# Fitting a nanobody to a helical patch on a monooxygenase

How do you bind a surface where oily and charged groups sit side by side? This mostly helical site on an antibiotic biosynthesis monooxygenase from Alphaproteobacteria mixes methionine, leucine and phenylalanine with lysines, glutamines and acids. Covering nonpolar atoms is generally favorable, but stripping water from their polar neighbors has a cost.

Target sequence: MSFFTISHWEADDWNDEMEAMARDQFAPLIMKVGAQSVNFIQTGDLTFSVVTKYADEATGIAAAQKIAEIRGQAATKLPVRMVSDVKGSTFVSH

Starting nanobody: EVKLVESGGGLVQPGGSLRLSCAASGGDSSISLMGWYRQTPGKQRDLVADILPYGITLYGDSVKGRFTISRDNTKNTVYLQMNSLKPEDTAVYYCARIYIRTIGGEYIMKYYWGQGTQVTVSS

Here is the predicted structure of the unmutated complex.
């Protein structure tokens, strides 16, 4: 069963440079720590969510410390903050 | 062609410090992930530290707080400052450049490795 993490973020500002960091820096790094896929989803003008898929729960748990480090650095270097996160395994997939 | 040249390894006493350097040349990338890995005989290469051009870093658990990775983008060089060295840090240290690309909708990671530099921590 696949394992997902979903984090919800607010930004004080969003521009092309920040999008390039997400595309060229954060997404590849998240993939390197074990993700099968990662999506940055715009949910409002200054809100977004990061949806990360792992092959299984063990892989997601093994990545968790490095993901927390990535999230902390994002909040330090960019005007963004994580509001909440959830995680879980798939129970229906199509 | 990607080329990585490590330097700065050697013999040091426990508690000592070393600074490793890795000069990168070649390849077509303005943005690349670079890092340091280490290997002891009979074991796989372990992450020591990764760094991105904007200074985002990841460290292996056993070196966090003692080692610092840094990057000079104008020289395409990464550094590893190793403080409070322990005998368990003895290993061959490899510089890596990592390309992560999307081909056909899938991410592919390609590692380029240097030749390695020996670090020995012993009395």
């Amino acid at each position: 069963m696949s394992f997902f993490t979903i984090s919800h973020w607010e930004a004080d500002d969003w521009n092309d440079e920040m999008e390039a960091m997400a595309r060229d820096q954060f997404a590849p790094l998240i993939m390197k720590v074990g993700a099968q896929s990662v999506n940055f989803i715009q949910t409002g003008d200054l809100t977004f969510s990061v949806v990360t898929k792992y092959a299984d729960e063990a892989t997601g748990i093994a990545a968790a410390q490095k993901i927390a480090e990535i999230r902390g650095q994002a909040a330090t270097k960019l005007p963004v903050r994580m509001v909440s996160d959830v995680k879980g395994s798939t129970f229906v997939s199509h | 062609e990607v080329k990585l040249v490590e330097s700065g390894g050697g013999l040091v006493q426990p508690g000592g410090s070393l600074r490793l350097s890795c000069a990168a040349s070649g390849g077509d990338s303005s943005i690349s992930l670079m890092g340091w890995y280490r290997q002891t005989p009979g074991k796989q290469r372990d992450l020591v530290a990764d760094i991105l051009p904007y200074g985002i870093t990841l460290y292996g658990d056993s070196v966090k707080g003692r080692f610092t990775i840094s990057r000079d983008n104008t020289k395409n060089t990464v550094y590893l400052q190793m403080n409070s060295l322990k005998p368990e840090d003895t290993a061959v240290y490899y510089c890596a450049r990592i390309y992560i690309r999307t081909i056909g909708g899938e991410y592919i990671m390609k590692y380029y490795w240097g030749q390695g530099t020996q670090v020995t921590v012993s009395s």

Every structure, gain, loss and tie here is computed rather than measured. Numbering is sequential along each chain, with no antibody scheme.

Initially, the nanobody's CDR2 loop lies against target Met21, Gln25, Phe26 and Leu29, while binder Asp50 and Tyr37 engage target Lys32. Each mutant is compared with the parent sequence, the best design so far.

## p.Ile31Arg

Problem: How is p.Ile31Arg in CDR1 expected to affect binding?

Solution: It is likely comparable, so the parent sequence stays. Isoleucine rests against target Asp24, whereas arginine only grazes it and forms no salt bridge.

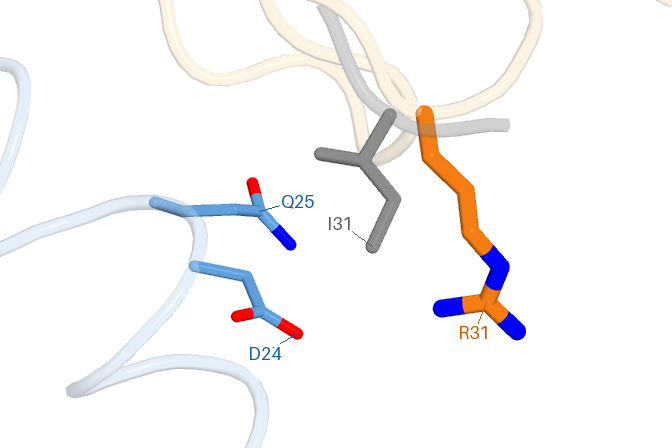
Mutation p.Ile31Arg near target Asp24 and Gln25, with the old side chain gray, the new orange and target residues blue. Dashes in these pictures mark polar contacts in a single prediction; the text follows the consensus of the predictions, so the two can differ.

## p.Ile56Lys

Problem: Which is predicted to bind more tightly, CDR2 mutant p.Ile56Lys or the parent sequence?

Solution: The parent sequence, by far. Ile56 sits against target Phe26, Gln73 and Lys77, and the mutant cannot be placed reliably. A positive charge probably suits neither the aromatic ring nor the neighboring lysine.

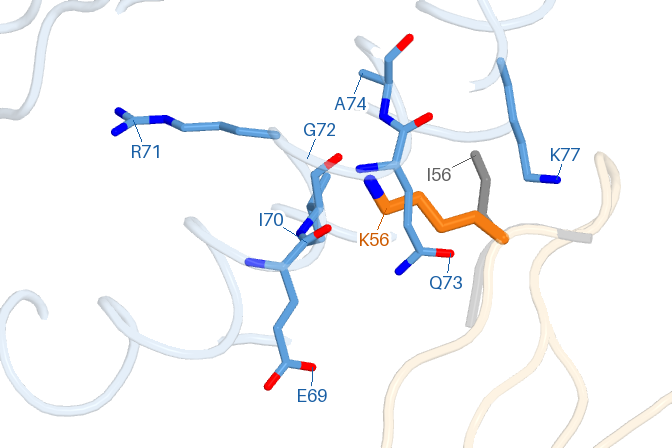
Mutation p.Ile56Lys, overlaid on the earlier pose, near target Gln73 and Lys77.

## p.Tyr107Val

Problem: Does p.Tyr107Val in CDR3 raise predicted binding?

Solution: It doesn't; predicted binding is flat, and tyrosine stays. Both side chains touch target Met31, suggesting that this contact needs no ring.

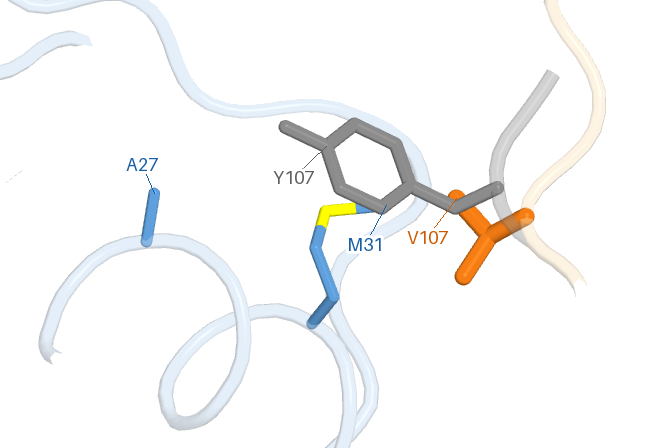
Mutation p.Tyr107Val beside target Ala27 and Met31.

## p.Ile56Tyr

Problem: Keep or toss p.Ile56Tyr?

Solution: Toss; modelled binding worsens sharply. The mutant's pose is uncertain, but tyrosine may be too bulky for isoleucine's place beside target Phe26 and Lys77.

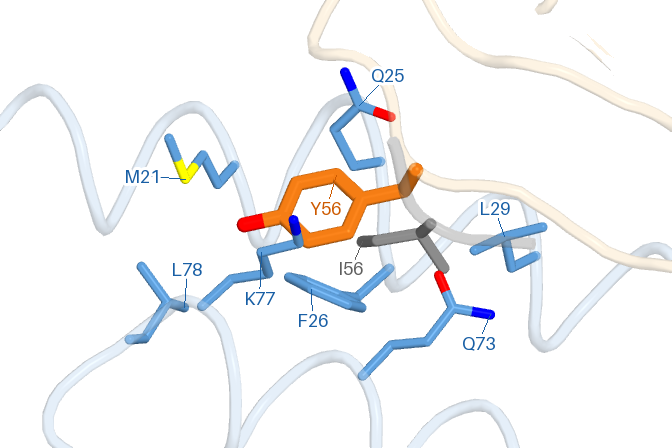
Mutation p.Ile56Tyr among target Phe26, Gln73 and Lys77.

## p.Leu58Asp

Problem: Does p.Leu58Asp in CDR2 make the association less stable?

Solution: Yes, it is predicted to be much less stable. Leucine contacts target Leu29, Lys66 and Ile70. No dependable pose emerges with aspartate, plausibly because burying its charge costs more than the nearby lysine repays.

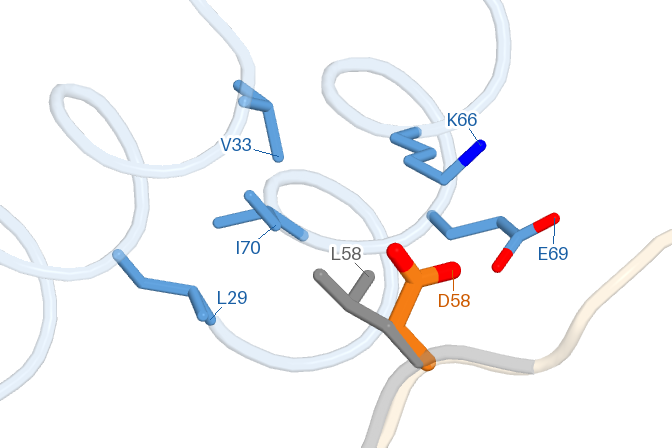
Mutation p.Leu58Asp, overlaid on the earlier pose, near target Leu29, Lys66 and Ile70.

## p.Leu52Asn and p.Ile56Pro

Problem: What should we expect from p.Leu52Asn with p.Ile56Pro?

Solution: Binding is likely much impaired. In the parent sequence, Leu52 covers target Gln25 and Leu29, and Ile56 meets target Phe26. The mutant has no trustworthy pose. Lost nonpolar packing or a proline-distorted CDR2 could be responsible, but the effects cannot be separated.

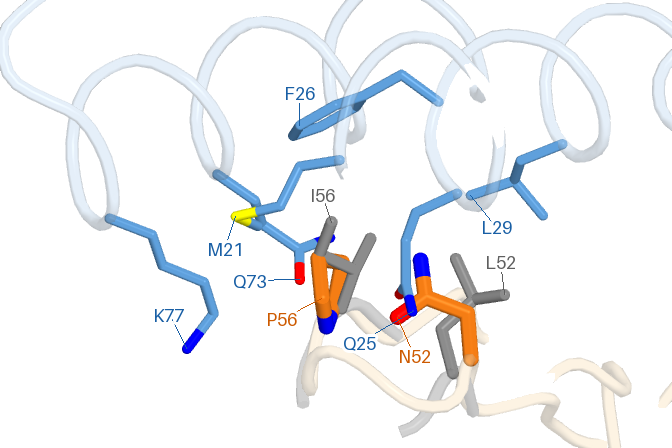
Mutations p.Leu52Asn and p.Ile56Pro, overlaid on the earlier pose, near target Gln25, Phe26 and Leu29.

## p.Tyr59Arg

Problem: Which should bind more tightly, CDR2 mutant p.Tyr59Arg or the parent sequence?

Solution: The prediction favors the parent sequence. Tyr59 only brushes target Glu69, and the mutant's placement is unclear, so the contacts don't explain the loss.

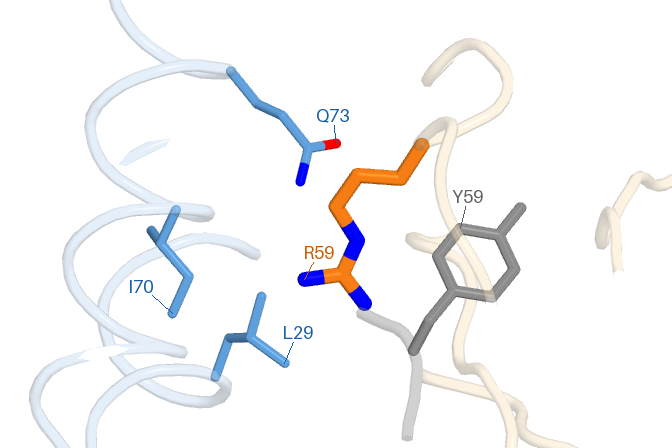
Mutation p.Tyr59Arg, overlaid on the earlier pose, near target Ile70 and Gln73.

## p.Ile56Lys and p.Tyr107Phe

Problem: Does pairing p.Ile56Lys with p.Tyr107Phe raise binding?

Solution: It doesn't; computed binding falls steeply. The original residues meet target Phe26 and Met31, respectively, while the mutant finds no convincing pose. Lys56 alone causes a large drop, so this says little about phenylalanine.

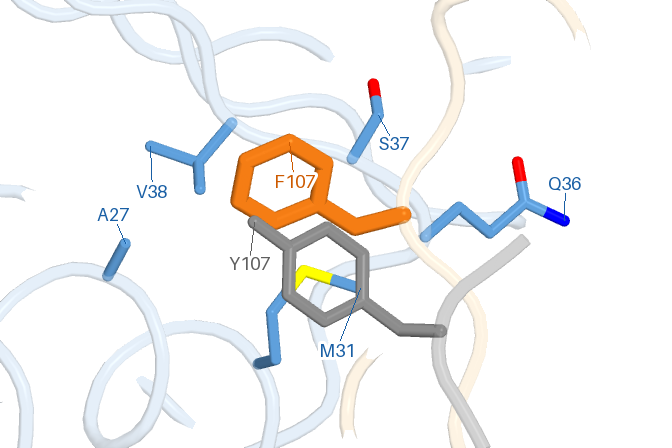
Mutation p.Tyr107Phe near target Ala27 and Met31.

## p.Tyr54Leu

Problem: Keep or toss p.Tyr54Leu in CDR2?

Solution: Keep; predicted binding improves greatly, making this the parent sequence. Tyrosine lies against target Met21 and Gln25. Leucine retains Met21, reaches target Phe26, Lys77 and Leu78, and makes a backbone hydrogen bond to Gln25. Binder Ile56 also gains target Ala74. The smaller, branched side chain seems to fit this largely nonpolar patch better.

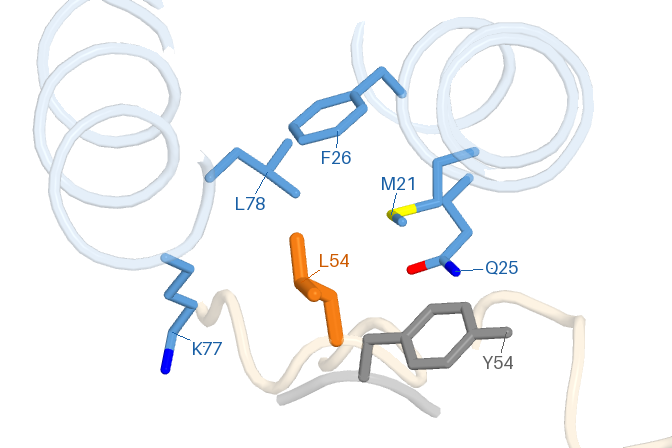
Mutation p.Tyr54Leu among target Met21, Phe26, Lys77 and Leu78.

## p.Gly55Tyr and p.Tyr59Val

Problem: Do p.Gly55Tyr and p.Tyr59Val in CDR2 destabilize the association?

Solution: Yes, severely, in the model. Position 55 skims target Gln73 and Lys77 either way. Position 59 loses the backbone hydrogen bond it now makes to target Lys66, and binder Leu58 loses target Leu29. Either mutation might shift the loop.

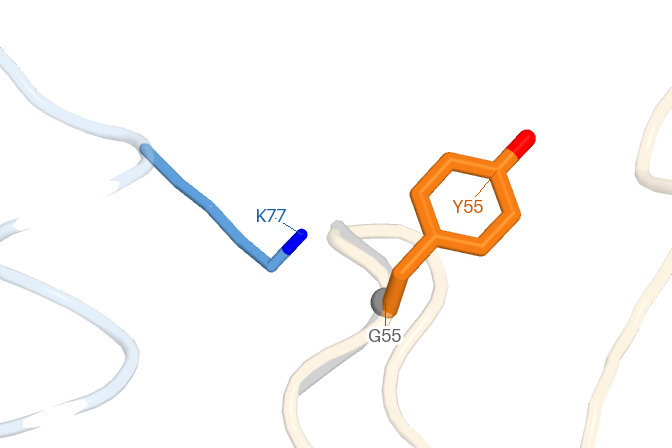
Mutation p.Gly55Tyr beside target Lys77.

## p.Ile31Arg and p.Pro53Ser

Problem: What is the expected outcome of p.Ile31Arg with p.Pro53Ser?

Solution: Binding is likely improved, and both join the parent sequence. Previously, Ile31 grazes target Asp24 and Gln25, while CDR2's Pro53 leans on Gln25. Both replacements make backbone hydrogen bonds to that glutamine, and serine adds a side-chain bond. Binder Leu54 loses target Phe26 and switches its backbone bond to target Lys77. Satisfying the glutamine probably helps, though neither mutation earns sole credit.

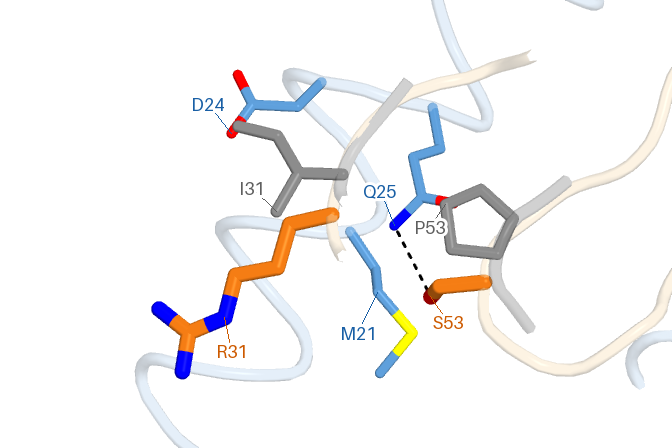
Mutations p.Ile31Arg and p.Pro53Ser near target Asp24 and Gln25.

## p.Tyr107Leu

Problem: Which is the tighter predicted binder, p.Tyr107Leu or the parent sequence?

Solution: The parent sequence, by a wide margin. Tyrosine touches target Met31, while the mutant's pose is unresolved. Since valine is tolerated here in the starting design, the contacts offer no simple explanation.

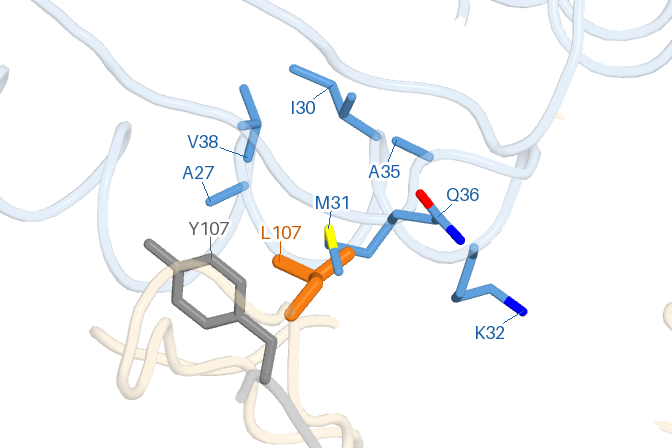
Mutation p.Tyr107Leu, overlaid on the earlier pose, near target Ala27 and Met31.

## p.Leu52Thr

Problem: Does p.Leu52Thr raise binding?

Solution: No, it greatly lowers predicted binding. Leucine contacts target Gln25, Phe26 and Leu29. Threonine adds a hydrogen bond to Gln25 but misses Phe26, and binder Arg31 and Ser53 lose their backbone bonds to Gln25. Leucine's longer nonpolar reach may support that network.

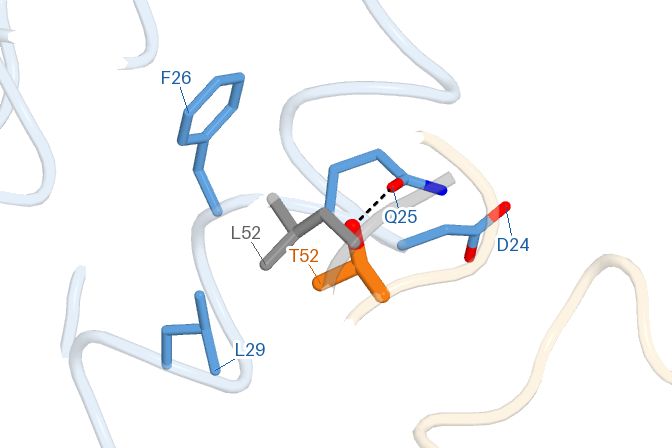
Mutation p.Leu52Thr beside target Gln25, Phe26 and Leu29.

## p.Leu54Phe

Problem: Keep or toss p.Leu54Phe?

Solution: Toss; expected binding worsens. Phenylalanine retains target Met21 and Leu78 but gives up leucine's packing and backbone bond with target Lys77. Binder Arg31 also loses its bond to target Gln25. As with tyrosine, a ring appears to fit less well.

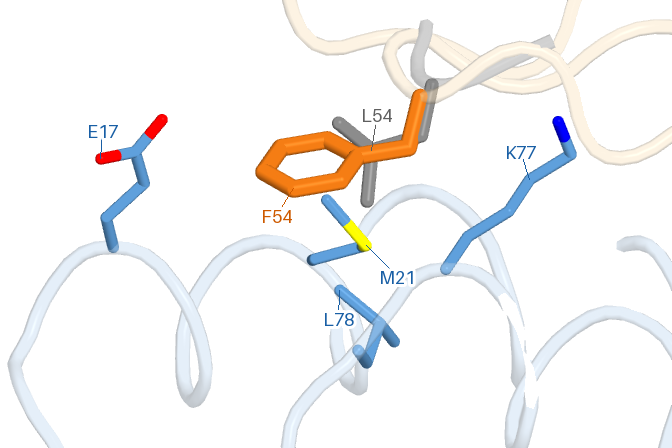
Mutation p.Leu54Phe among target Met21, Lys77 and Leu78.

## p.Ile98Thr

Problem: Does p.Ile98Thr in CDR3 make the association less stable?

Solution: No, the modelled association becomes more stable, and the mutation is carried forward. Isoleucine scarcely reaches target Lys32. Threonine nestles against target Pro28 and Lys32 and hydrogen-bonds to the lysine, which binder Tyr111 now touches too. A small hydroxyl-bearing residue plausibly suits this charged neighbor better.

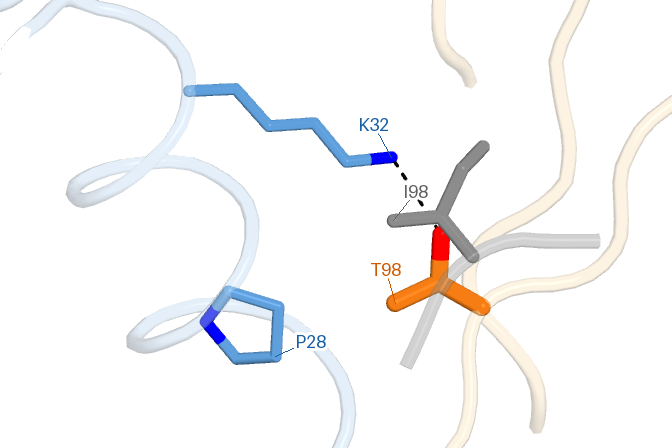
Mutation p.Ile98Thr beside target Pro28 and Lys32.

## p.Thr57Asn

Problem: How is p.Thr57Asn in CDR2 expected to fare?

Solution: Binding is likely comparable, so threonine stays. Both residues make a backbone hydrogen bond to target Gln73, which may explain the tolerance, although binder Leu52 loses target Leu29.

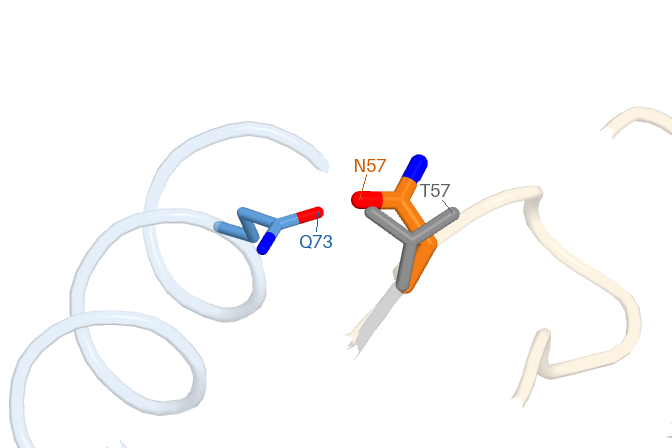
Mutation p.Thr57Asn beside target Gln73.

## p.Arg31Gln

Problem: Which is predicted to bind more tightly, p.Arg31Gln or the parent sequence?

Solution: Neither; they look equivalent, and arginine stays. The backbone hydrogen bond to target Gln25 persists, suggesting that the charge is dispensable.

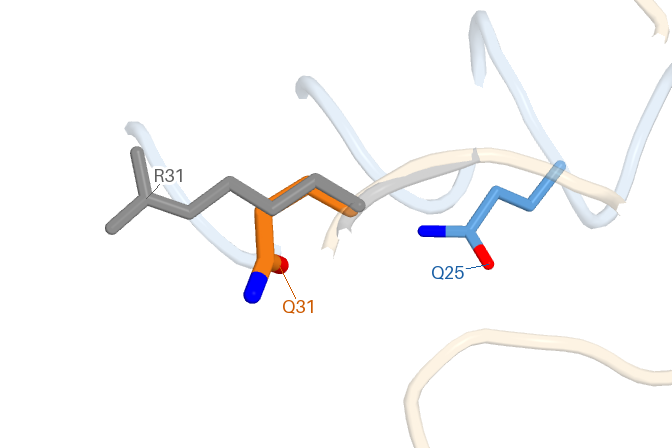
Mutation p.Arg31Gln beside target Gln25.

## The resulting design

The best design carries p.Ile31Arg, p.Pro53Ser, p.Tyr54Leu and p.Ile98Thr. It is predicted to bind far better than the starting nanobody, with a confidently modelled interface.

Final sequence: EVKLVESGGGLVQPGGSLRLSCAASGGDSSRSLMGWYRQTPGKQRDLVADILSLGITLYGDSVKGRFTISRDNTKNTVYLQMNSLKPEDTAVYYCARTYIRTIGGEYIMKYYWGQGTQVTVSS

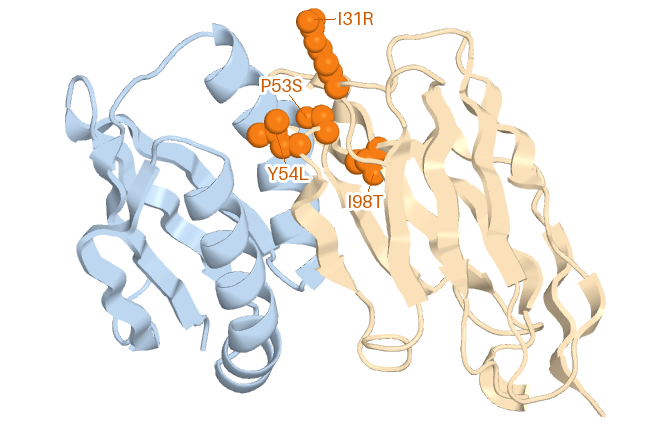
The final complex, with the target pale blue, the binder pale orange and mutated side chains as orange spheres.

## What this target wants

The predictions favor an aliphatic core in CDR2. Binder Leu52, Leu54, Ile56 and Leu58 together cover target Met21, Phe26, Leu29, Val33, Ala74 and Leu78.

Around that core, they favor polar partners. Target Gln25 hydrogen-bonds with binder Ser53 and position 31, while target Lys32 takes a salt bridge from binder Asp50 and hydrogen bonds from Tyr37 and Thr98. Framework Asp61 and Lys64 pair with target Lys66 and Glu69, though no mutant tests them. Binder positions 31 and 57, which make backbone bonds, tolerate the alternatives tried.

On the binder, the predictions argue against aromatic rings at 54, lysine or tyrosine at 56, aspartate at 58 and threonine at 52. For less clear reasons, they also disfavor arginine at 59, leucine at 107, and Tyr55 combined with Val59.